# Side-chain changes in an antibody Fv modelled against a bacterial peptidase-associated domain

The starting design is an antibody Fv whose heavy chain (HC) and light chain (LC) lie across the strands and adjoining loops of its target, a peptidase C-terminal archaeal/bacterial domain-containing protein from an Anaerolineaceae bacterium.

Target sequence: MSNAVKLPLIVGTPMTGIVTPTGNDVLGFSLEVQEGSTLELSFSKLSGNLNLGVVVLSPDNRVVFYGGLVLSDSLSTRFMLQEAGQYTIGVFRVELLPPDAPEATAFQVQGAINP

Starting design: VH: EVQLQQSGPELVQPGASVKISCKTSGYDFTKYDMHWVKQSHGKSLEWIGGILLLFDAISYKQSFKDKATLTVDKSSSTAYMELNSLTSEDSAVYYCATGILAYWGQGTLVTVSA VL: DILLTQSPAILSVSPGERVSFSCRASQSVYKNLHWFQQRINGSPRLLIEYASALASGIPSRFSGSGSGTDFTLTINSVESEDIADYYCQQNLGPTWTFGSGTKLEIK

Backbone model:
């Protein structure tokens, strides 16, 4: 993955982004974590017709969480982050084939860290 | 049309290795995931692991870390799973799946016989 | 690993009846619970994602509900083509698991 830009995720604050039909397929958010912290992750689609997914990667690029967000529903999850360091929250398109008349799709992601 | 075409059935001896292929078409292989699932005769489905190509990330179920090796060849849009040190417990149908688990291959029967 | 317990192991119903499949998780998976159909000699087919979202191309007689630990797949009016095994699957965290399945038989 050669995504050159990762936006810092502000803990406890909803962050928004837009995935476009012809633009970038992934947006990354960085999150600095102390060892043994619990992540509360919320992810929702605000508008548009693209299906999205979310992944959380550890500092050494192992998958901690992987899931999809389809339709207008939201995803909420909670899990332990075992390692200290910079985690990546990636938001990406899950559609193998685009819909007819694809539209820019807005999402919201929020991370809360609890030691 | 999304298609996942797996290699044909394998009859192998205990202790040998086998490499199963999953050739894909109808979508951009490099932007999505590839997962592998085991189904023993008359048994439930068991997730083996997956490669998230967009992130160059890999995950294995703990019980498969020393059994399975997942790789891809991006130039041929083909995923592979190699199973080593085969025993009768490895006899099963193995599936590949993408779009998380939305699109599945037809399955590859592996039979380990003495 | 999160254990998914499906009950009952076998459902036997007549065409046109309403049927429900149960899946219980050993810990909360929130809405990260999905349902698959597998007909004899077939590959698994995604029916429901994220507890309640109907997958593309799936008939509206299928529906899903639940969150946390208790989940239900419902077929409002069973048809003969619904003869299959049904599995729940969760994808919370790095390790994914399937339930043991429920076989649907049509009388």
């Amino acid at each position: 993955m050669s995504n050159a830009v990762k936006l810092p995720l502000i803990v406890g604050t909803p962050m928004t982004g837009i995935v476009t039909p012809t633009g970038n397929d992934v947006l990354g958010f960085s999150l600095e974590v102390q060892e043994g912290s619990t992540l509360e992750l919320s992810f929702s689609k605000l508008s548009g017709n693209l299906n999205l997914g979310v992944v959380v990667l550890s500092p050494d690029n192992r998958v901690v969480f992987y899931g999809g967000l389809v339709l207008s529903d939201s995803l909420s999850t909670r899990f332990m982050l075992q390692e200290a360091g910079q985690y990546t929250i990636g938001v990406f398109r899950v559609e193998l084939l685009p819909p007819d008349a694809p539209e820019a799709t807005a999402f919201q992601v929020q991370g809360a860290i609890n030691p | 049309e999304v298609q996942l075409q797996q290699s044909g059935p394998e009859l192998v001896q205990p202790g040998a290795s086998v490499k199963i292929s999953c050739k894909t078409s109808g979508y951009d292989f490099t932007k999505y995931d590839m997962h592998w699932v085991k189904q023993s005769h008359g048994k439930s489905l068991e997730w083996i692991g997956g490669i998230l190509l967009l992130f160059d990330a890999i995950s294995y179920k703990q019980s498969f870390k020393d059994k399975a090796t997942l790789t891809v060849d991006k130039s041929s849009s083909t995923a592979y799973m190699e199973l080593n040190s085969l025993t009768s417990e490895d006899s099963a149908v193995y599936y590949c799946a993408t779009g998380i688990l939305a699109y599945w291959g037809q399955g590859t029967l592996v039979t380990v016989s003495a | 690993d999160i254990l998914l317990t499906q009950s009952p192991a076998i459902l036997s119903v007549s065409p046109g009846e309403r049927v429900s499949f149960s899946c219980r998780a050993s810990q909360s998976v929130y809405k990260n619970l999905h349902w698959f159909q597998q007909r004899i000699n077939g590959s698994p087919r995604l029916l429901i994602e994220y507890a309640s979202a109907l997958a593309s191309g799936i008939p509206s007689r299928f529906s899903g509900s639940g969150s946390g630990t208790d989940f239900t797949l419902t077929i409002n009016s069973v048809e003969s083509e619904d003869i299959a095994d049904y599995y729940c699957q969760q994808n919370l965290g790095p390790t994914w698991t399937f339930g043991s399945g429920t076989k649907l038989e049509i009388k």

Numbering is sequential along each chain; antibody residues are marked HC or LC, and unmarked residues belong to the target. In CDR-H2, HC F55 rests against M1, V26, V55, L57, G90 and F92. HC V2, HC Y27, HC Y32 and HC Y103 gather around L96 in a target loop, while CDR-L3 covers the strand from V64 to Y66.

All structures and outcomes here are computed predictions, untested by experiment. Each round makes several swaps in the best design so far, the parent sequence, and is compared with it.

## 1. HC Y32L/L54A/F55G and LC Y50H

Variant HC Y32L/L54A/F55G with LC Y50H has far lower predicted affinity than the parent sequence. It cannot be placed reliably, so its contacts are unknown. The swaps remove the side chains of HC L54 and HC F55 that cover V26 and F92, and the HC Y32 ring beside E95 and L96; LC Y50 only grazes G68 to begin with. Lost hydrophobic burial is a plausible cause.

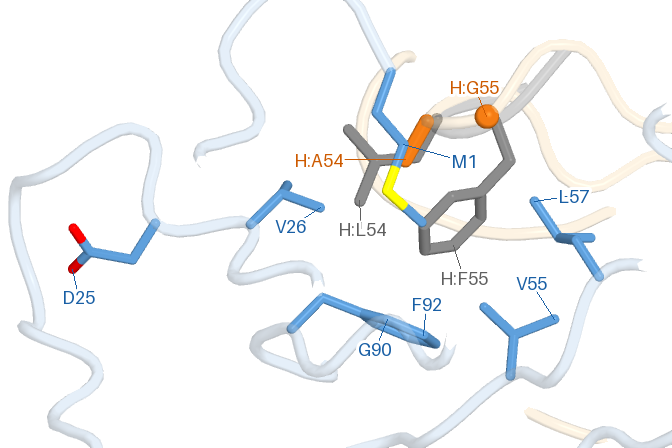
HC F55G and HC L54A near target M1, V26, V55, L57 and F92, with old side chains gray, new ones orange and target residues blue. Dashes in these pictures mark polar contacts in a single prediction; a bond that most other predictions lack is treated as absent in the text.

## 2. HC D33N and LC Y30D

Once HC D33N and LC Y30D are introduced, the Fv is predicted to bind more tightly. HC 33 loses its charge while staying at the margin of Y66. LC 30, in CDR-L1, trades a ring against S76 for a small acid just reaching S72 and S74. Elsewhere, HC A57 meets L57 and LC Y50 meets V94, suggesting that the Fv settles more favorably. Both swaps are carried forward.

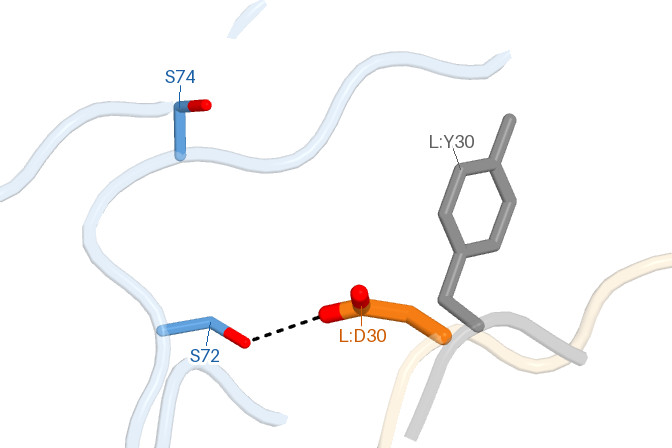
LC Y30D near target S72 and S74, with the old binder laid onto the new pose.

## 3. LC D30W/P94L

The LC D30W/P94L change badly hurts predicted binding. LC W30 reaches L75 and S76, and LC L94 meets V64 as the proline does. However, the recently gained contacts of HC A57 and LC Y50 disappear, so the added bulk may unseat the Fv.

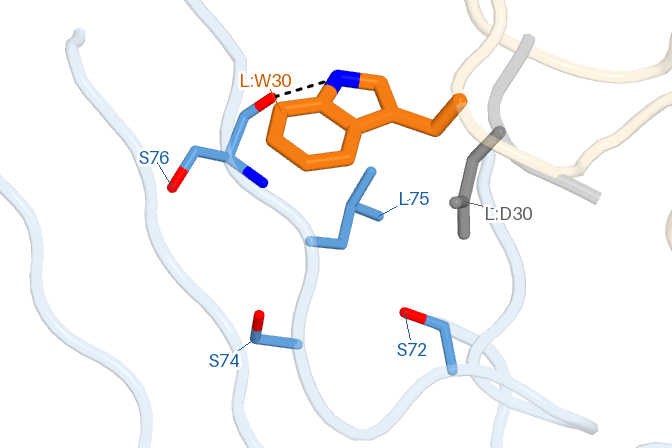
LC D30W near target S72, S74, L75 and S76.

## 4. HC Y32F/A57L

The HC Y32F/A57L variant loses much of its modelled affinity. HC F32 extends the tyrosine's contact with E95 to V94 and L96, and HC L57 stays against target L57 and N61. Yet HC F55 leaves target L57, and both it and HC D56 lose backbone hydrogen bonds to N61. The larger leucine may displace CDR-H2.

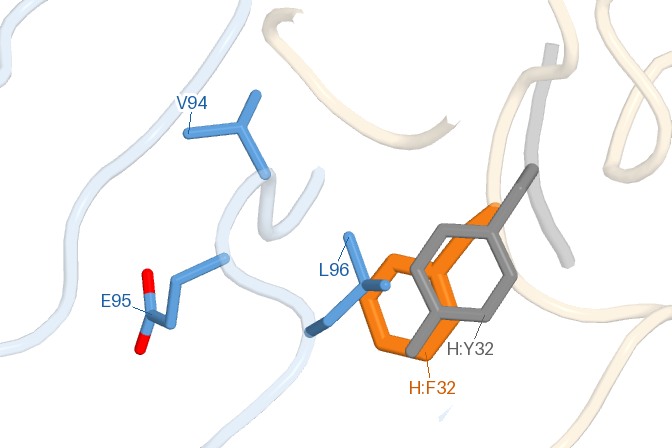
HC Y32F near target V94, E95 and L96.

## 5. HC Y32N and LC K31W/Y50I/L92Y

The variant combining HC Y32N with LC K31W/Y50I/L92Y shows much poorer computed binding. HC 32 lets go of E95, and LC 31 of L71. LC I50 keeps V70 but loses G68 and V94, while LC 92 shifts from F65 and L75 to T77. Hydrogen bonds to the backbone of Y66 and G68 also vanish, suggesting a poorly seated light chain.

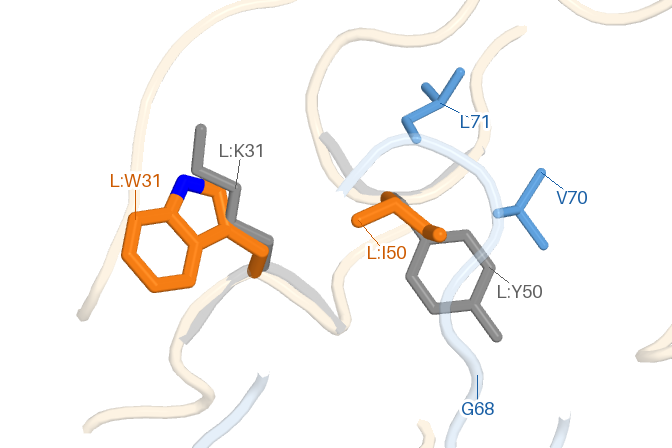
LC Y50I and LC K31W near target G68, V70 and L71, with the old binder laid onto the new pose.

## 6. HC Y32R/L54I and LC A53E/N91D

Predicted affinity for HC Y32R/L54I with LC A53E/N91D is improved. Where the CDR-H1 tyrosine leans on E95, HC R32 forms a salt bridge with D25, hydrogen-bonds to the backbone of R93 and E95, and touches L96. These interactions may outweigh the nearby positive charge of R93.

HC I54 keeps V26, gives up F92 and gains a backbone hydrogen bond with S2. LC D91 sits closer against Y66, while LC 53 merely brushes V70 instead of L71. HC V2 also gains L97 and HC T98 gains L96, although HC L52 leaves Y66 and LC Y50 leaves V94. No swap can be credited alone, and all four enter the parent sequence.

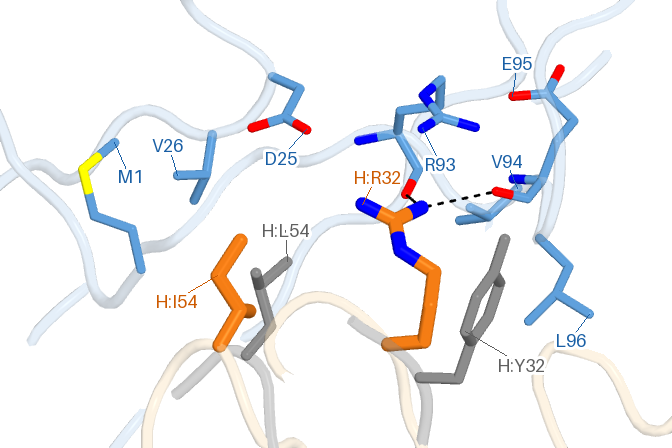
HC Y32R and HC L54I near target D25, V26, R93, E95 and L96.

## 7. HC G26Y/I54V/I58L/Y103M

Variant HC G26Y/I54V/I58L/Y103M has far lower expected affinity. HC L58 engages R62 and the backbone of V63, but HC 26, HC 54 and HC 103 lose all stable contact with the target. HC V2 and HC Y27 also leave L96. Disruption around L96 and V26 probably outweighs the gains.

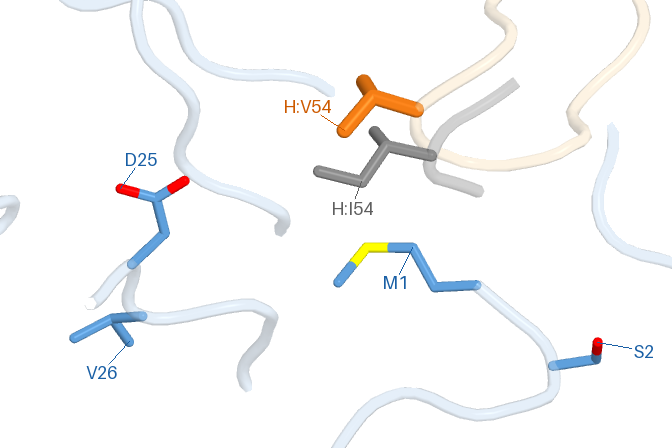
HC I54V near target M1, S2, D25 and V26.

## 8. HC R32Y and LC D30Y

Once HC R32Y and LC D30Y restore the original tyrosines, the Fv is predicted to be a much weaker binder. HC Y32 forfeits the D25 salt bridge but hydrogen-bonds to R93, E95 and L96, and LC Y30 engages L75 and S76. Such ample contacts do not readily explain the result. As in round 3, an aromatic residue at LC 30 accompanies a large loss.

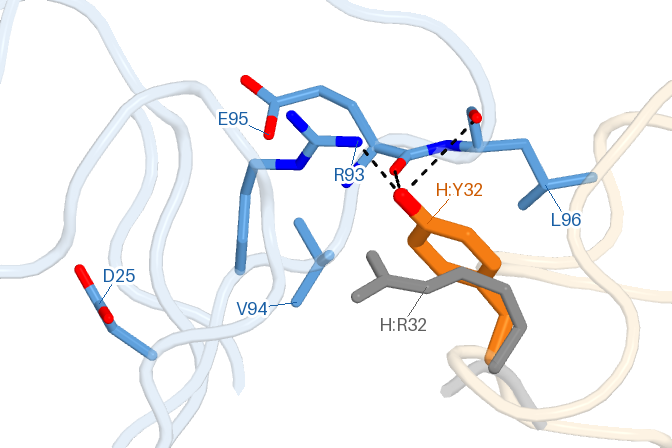
HC R32Y near target D25, R93, V94, E95 and L96.

## 9. HC K31D/G99Y

The HC K31D/G99Y change severely hurts modelled binding. HC 31 loses its faint contact with D25, which may repel the new acid. In CDR-H3, HC Y99 only skims L96, as the glycine does, while HC V2 and HC Y27 come away from it. There may be no room for a ring at HC 99.

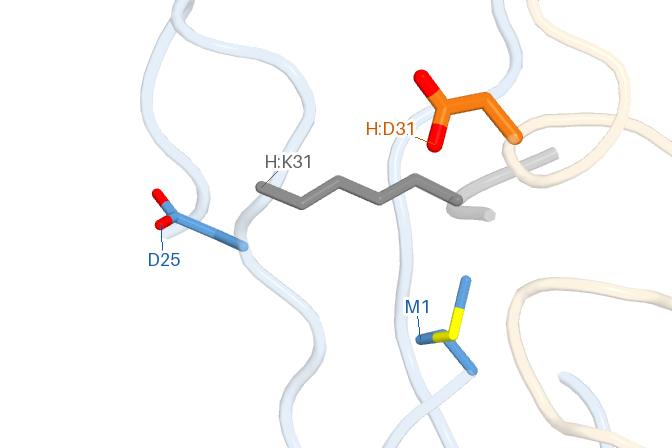
HC K31D near target M1 and D25.

## 10. HC R32N/T98L and LC Y50W/L92Y

The variant carrying HC R32N/T98L and LC Y50W/L92Y loses a great deal of predicted affinity. Short, neutral HC N32 keeps L96 but none of the arginine's polar bonds. HC L98 and LC W50 retain their predecessors' partners. LC Y92 abandons F65 and L75 to hydrogen-bond with T77, and the bonds to the Y66 and G68 backbone again break. Either chain could be responsible.

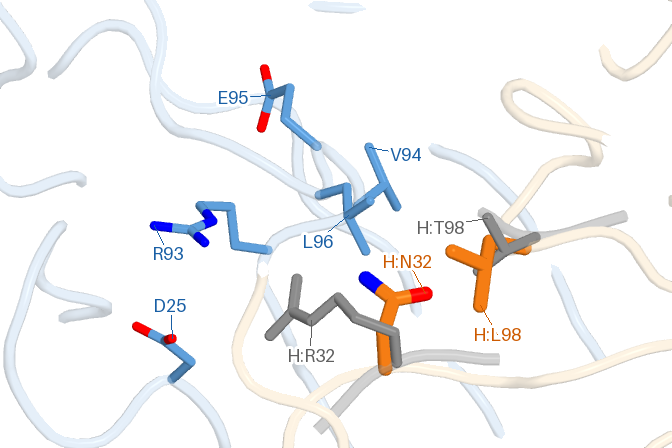
HC R32N and HC T98L near target D25, R93, E95 and L96.

## 11. HC D28I and LC N32S

The HC D28I variant with LC N32S shows poorer predicted binding. HC 28 makes no lasting target contact before or after. LC N32 hydrogen-bonds to the backbone of G68, which the shorter serine hardly reaches. HC R32 also loses its bonds to D25 and R93, so the cost may be partly indirect.

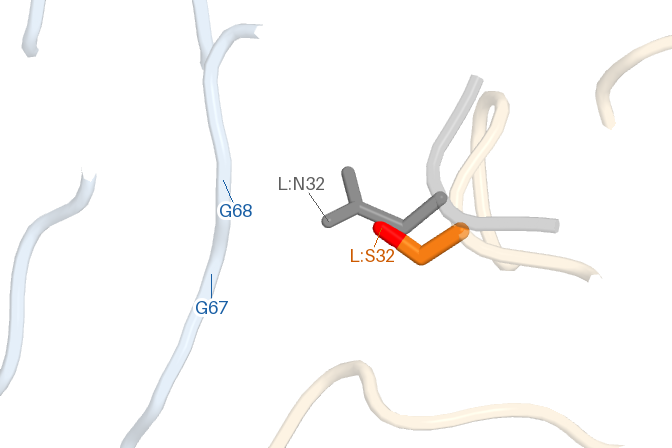
LC N32S near target G67 and G68.

## 12. HC G99Y and LC D91Q

Computed affinity for HC G99Y with LC D91Q is heavily compromised. LC Q91 is longer than aspartate yet only brushes Y66 and G67. HC Y99 gains nothing at L96, while HC T98 loses L96, HC V2 loses L97 and HC R32 loses its R93 bond. Together with round 9, this suggests that bulk at HC 99 disturbs its neighbors.

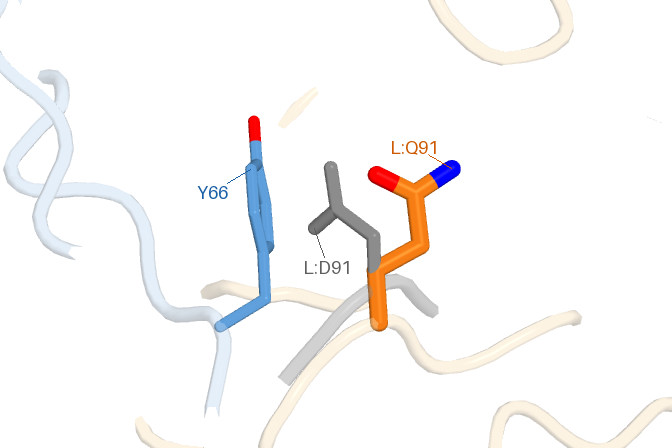
LC D91Q near target Y66.

## 13. HC I58Q/T98F and LC Y50L/G93V

Variant HC I58Q/T98F with LC Y50L/G93V has much lower modelled affinity. HC F98 loses the threonine's contact with L96, from which HC V2 and HC Y27 also withdraw. LC V93 lacks the backbone hydrogen bond to Y66, perhaps because valine restricts the loop more than glycine. LC L50 trades G68 for L71. New bonds, including one from HC Q58 to V63, apparently do not compensate.

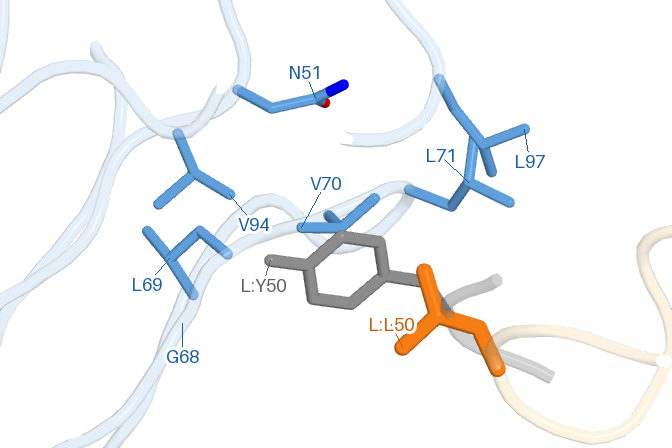
LC Y50L near target G68, V70, L71 and V94.

## 14. LC E53N/L92Y

Once LC E53N/L92Y is introduced, the Fv is expected to bind more weakly. LC N53, in CDR-L2, gains L71, whereas LC Y92 keeps F65 but loses L75. LC N32 loses its hydrogen bond to G68, as in both earlier rounds containing LC L92Y. The tyrosine may be too large for this site.

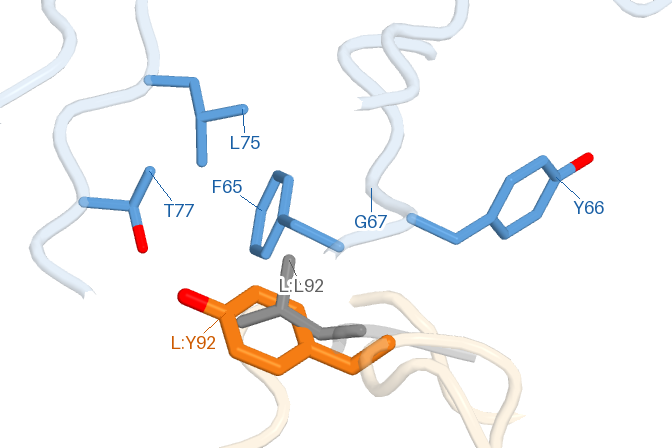
LC L92Y near target F65, Y66, L75 and T77.

## 15. HC R32Y/I54L and LC D91N/W96F

The HC R32Y/I54L change with LC D91N/W96F hurts predicted binding. HC Y32 bonds to R93 and E95 but cannot form the D25 salt bridge, and HC L54 exchanges the S2 bond for F92. LC N91 eases away from Y66, which LC F96 still contacts. The decline is consistent with undoing most of round 6.

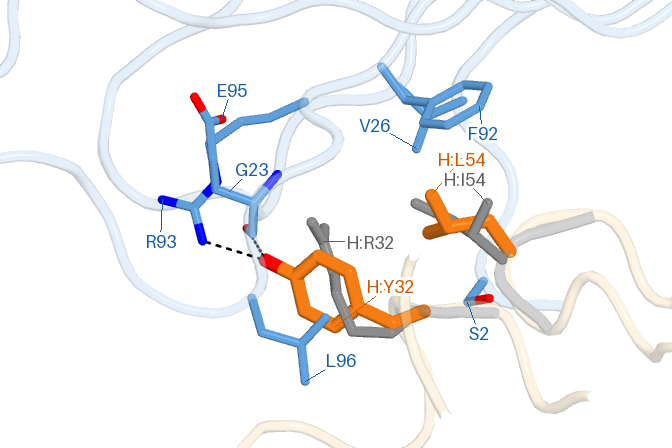
HC R32Y and HC I54L near target S2, V26, F92, R93, E95 and L96.

## 16. HC G26N/Y27L/N33D/D56T

The HC G26N/Y27L/N33D/D56T variant loses much of its computed affinity. HC T56 preserves the backbone bond to N61, and HC D33 remains marginal to Y66. However, HC N26 and HC L27 fall away from L97 and L96, and HC R32 loses its bonds to D25 and R93. A displaced CDR-H1 is a likely explanation.

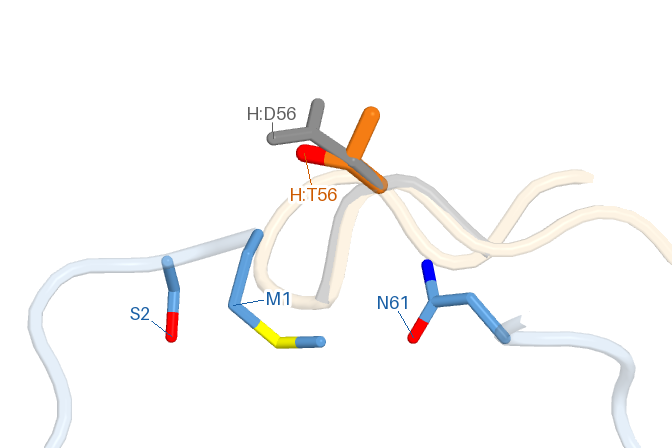
HC D56T near target M1, S2 and N61.

## 17. HC R32K/I100R and LC D30L/L92S

The variant joining HC R32K/I100R to LC D30L/L92S shows far poorer predicted binding. No dependable arrangement emerges, so any explanation is tentative. Lysine at HC 32 offers fewer hydrogen-bond donors than arginine, HC R100 adds charge where isoleucine borders Y66, and LC S92 removes the nonpolar partner of F65 and L75.

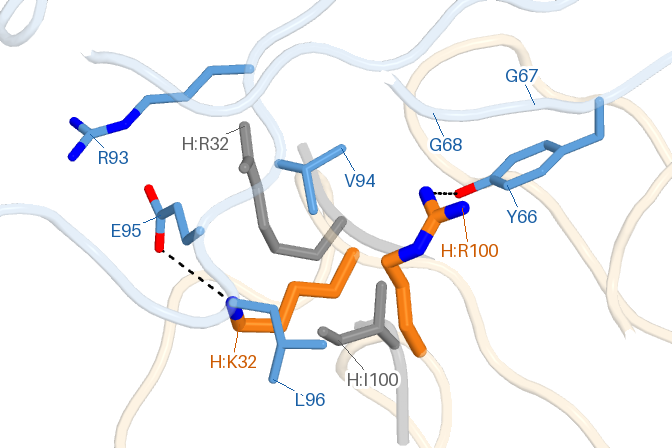
HC R32K and HC I100R with target Y66, G68, R93, E95 and L96.

## 18. HC L52V/I54L

Predicted affinity for HC L52V/I54L is strongly compromised. The shorter HC V52 moves from V55 and V63 to Y66, and HC L54 again trades S2 for F92. Contacts accumulate on Y66 while bonds to D25, R93 and G68 break. Since HC I54L accompanies a smaller loss in round 15, suspicion falls on the valine, although it is never tested alone.

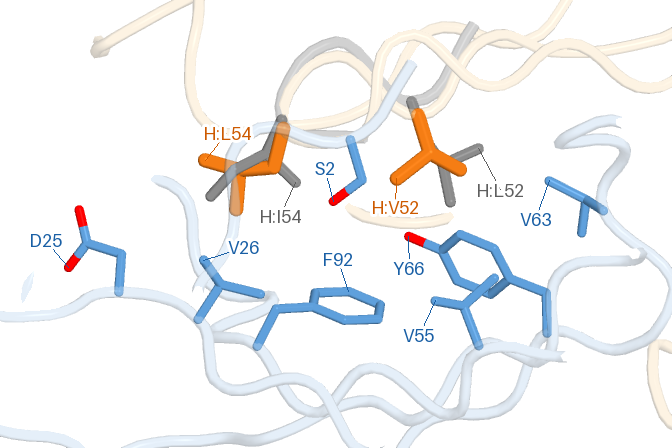
HC I54L and HC L52V near target S2, V26, V55, V63, Y66 and F92.

## The best design and what the target favors

The best design comes from round 6 and carries HC Y32R/D33N/L54I and LC Y30D/A53E/N91D. It is predicted to bind better than the starting design, and its interface is modelled with confidence.

Final design: VH: EVQLQQSGPELVQPGASVKISCKTSGYDFTKRNMHWVKQSHGKSLEWIGGILLIFDAISYKQSFKDKATLTVDKSSSTAYMELNSLTSEDSAVYYCATGILAYWGQGTLVTVSA VL: DILLTQSPAILSVSPGERVSFSCRASQSVDKNLHWFQQRINGSPRLLIEYASELASGIPSRFSGSGSGTDFTLTINSVESEDIADYYCQQDLGPTWTFGSGTKLEIK

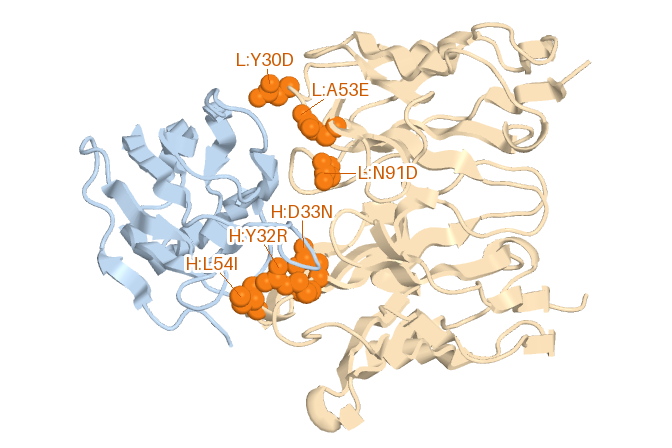
The final complex, with the target pale blue, the binder pale orange and side chains that differ from the start as orange spheres.

Because swaps always come in groups, preferences at single positions are inferences. On the hydrophobic surface formed by V26, V55, L57, V63 and F92, the predictions favor aliphatic side chains at HC L52 and HC I54 beside the ring of HC F55. Around L96, they favor the enclosure made by HC V2, HC Y27, HC T98 and HC Y103, with arginine at HC 32 reaching both D25 and the target backbone.

Along the strand from V64 to G68, they favor hydrogen bonds to the backbone from LC N32 and LC G93. These are supported by leucine at LC 92, aspartate at LC 91, proline at LC 94 and the aromatic LC Y50 and LC W96.

The predictions disfavor aromatic residues at LC 30, LC 92, HC 98 and HC 99, as well as smaller hydrophobic side chains in CDR-H2. Above all, they argue against gaining a local contact at the expense of the enclosure of L96 or the existing hydrogen bonds to the target backbone.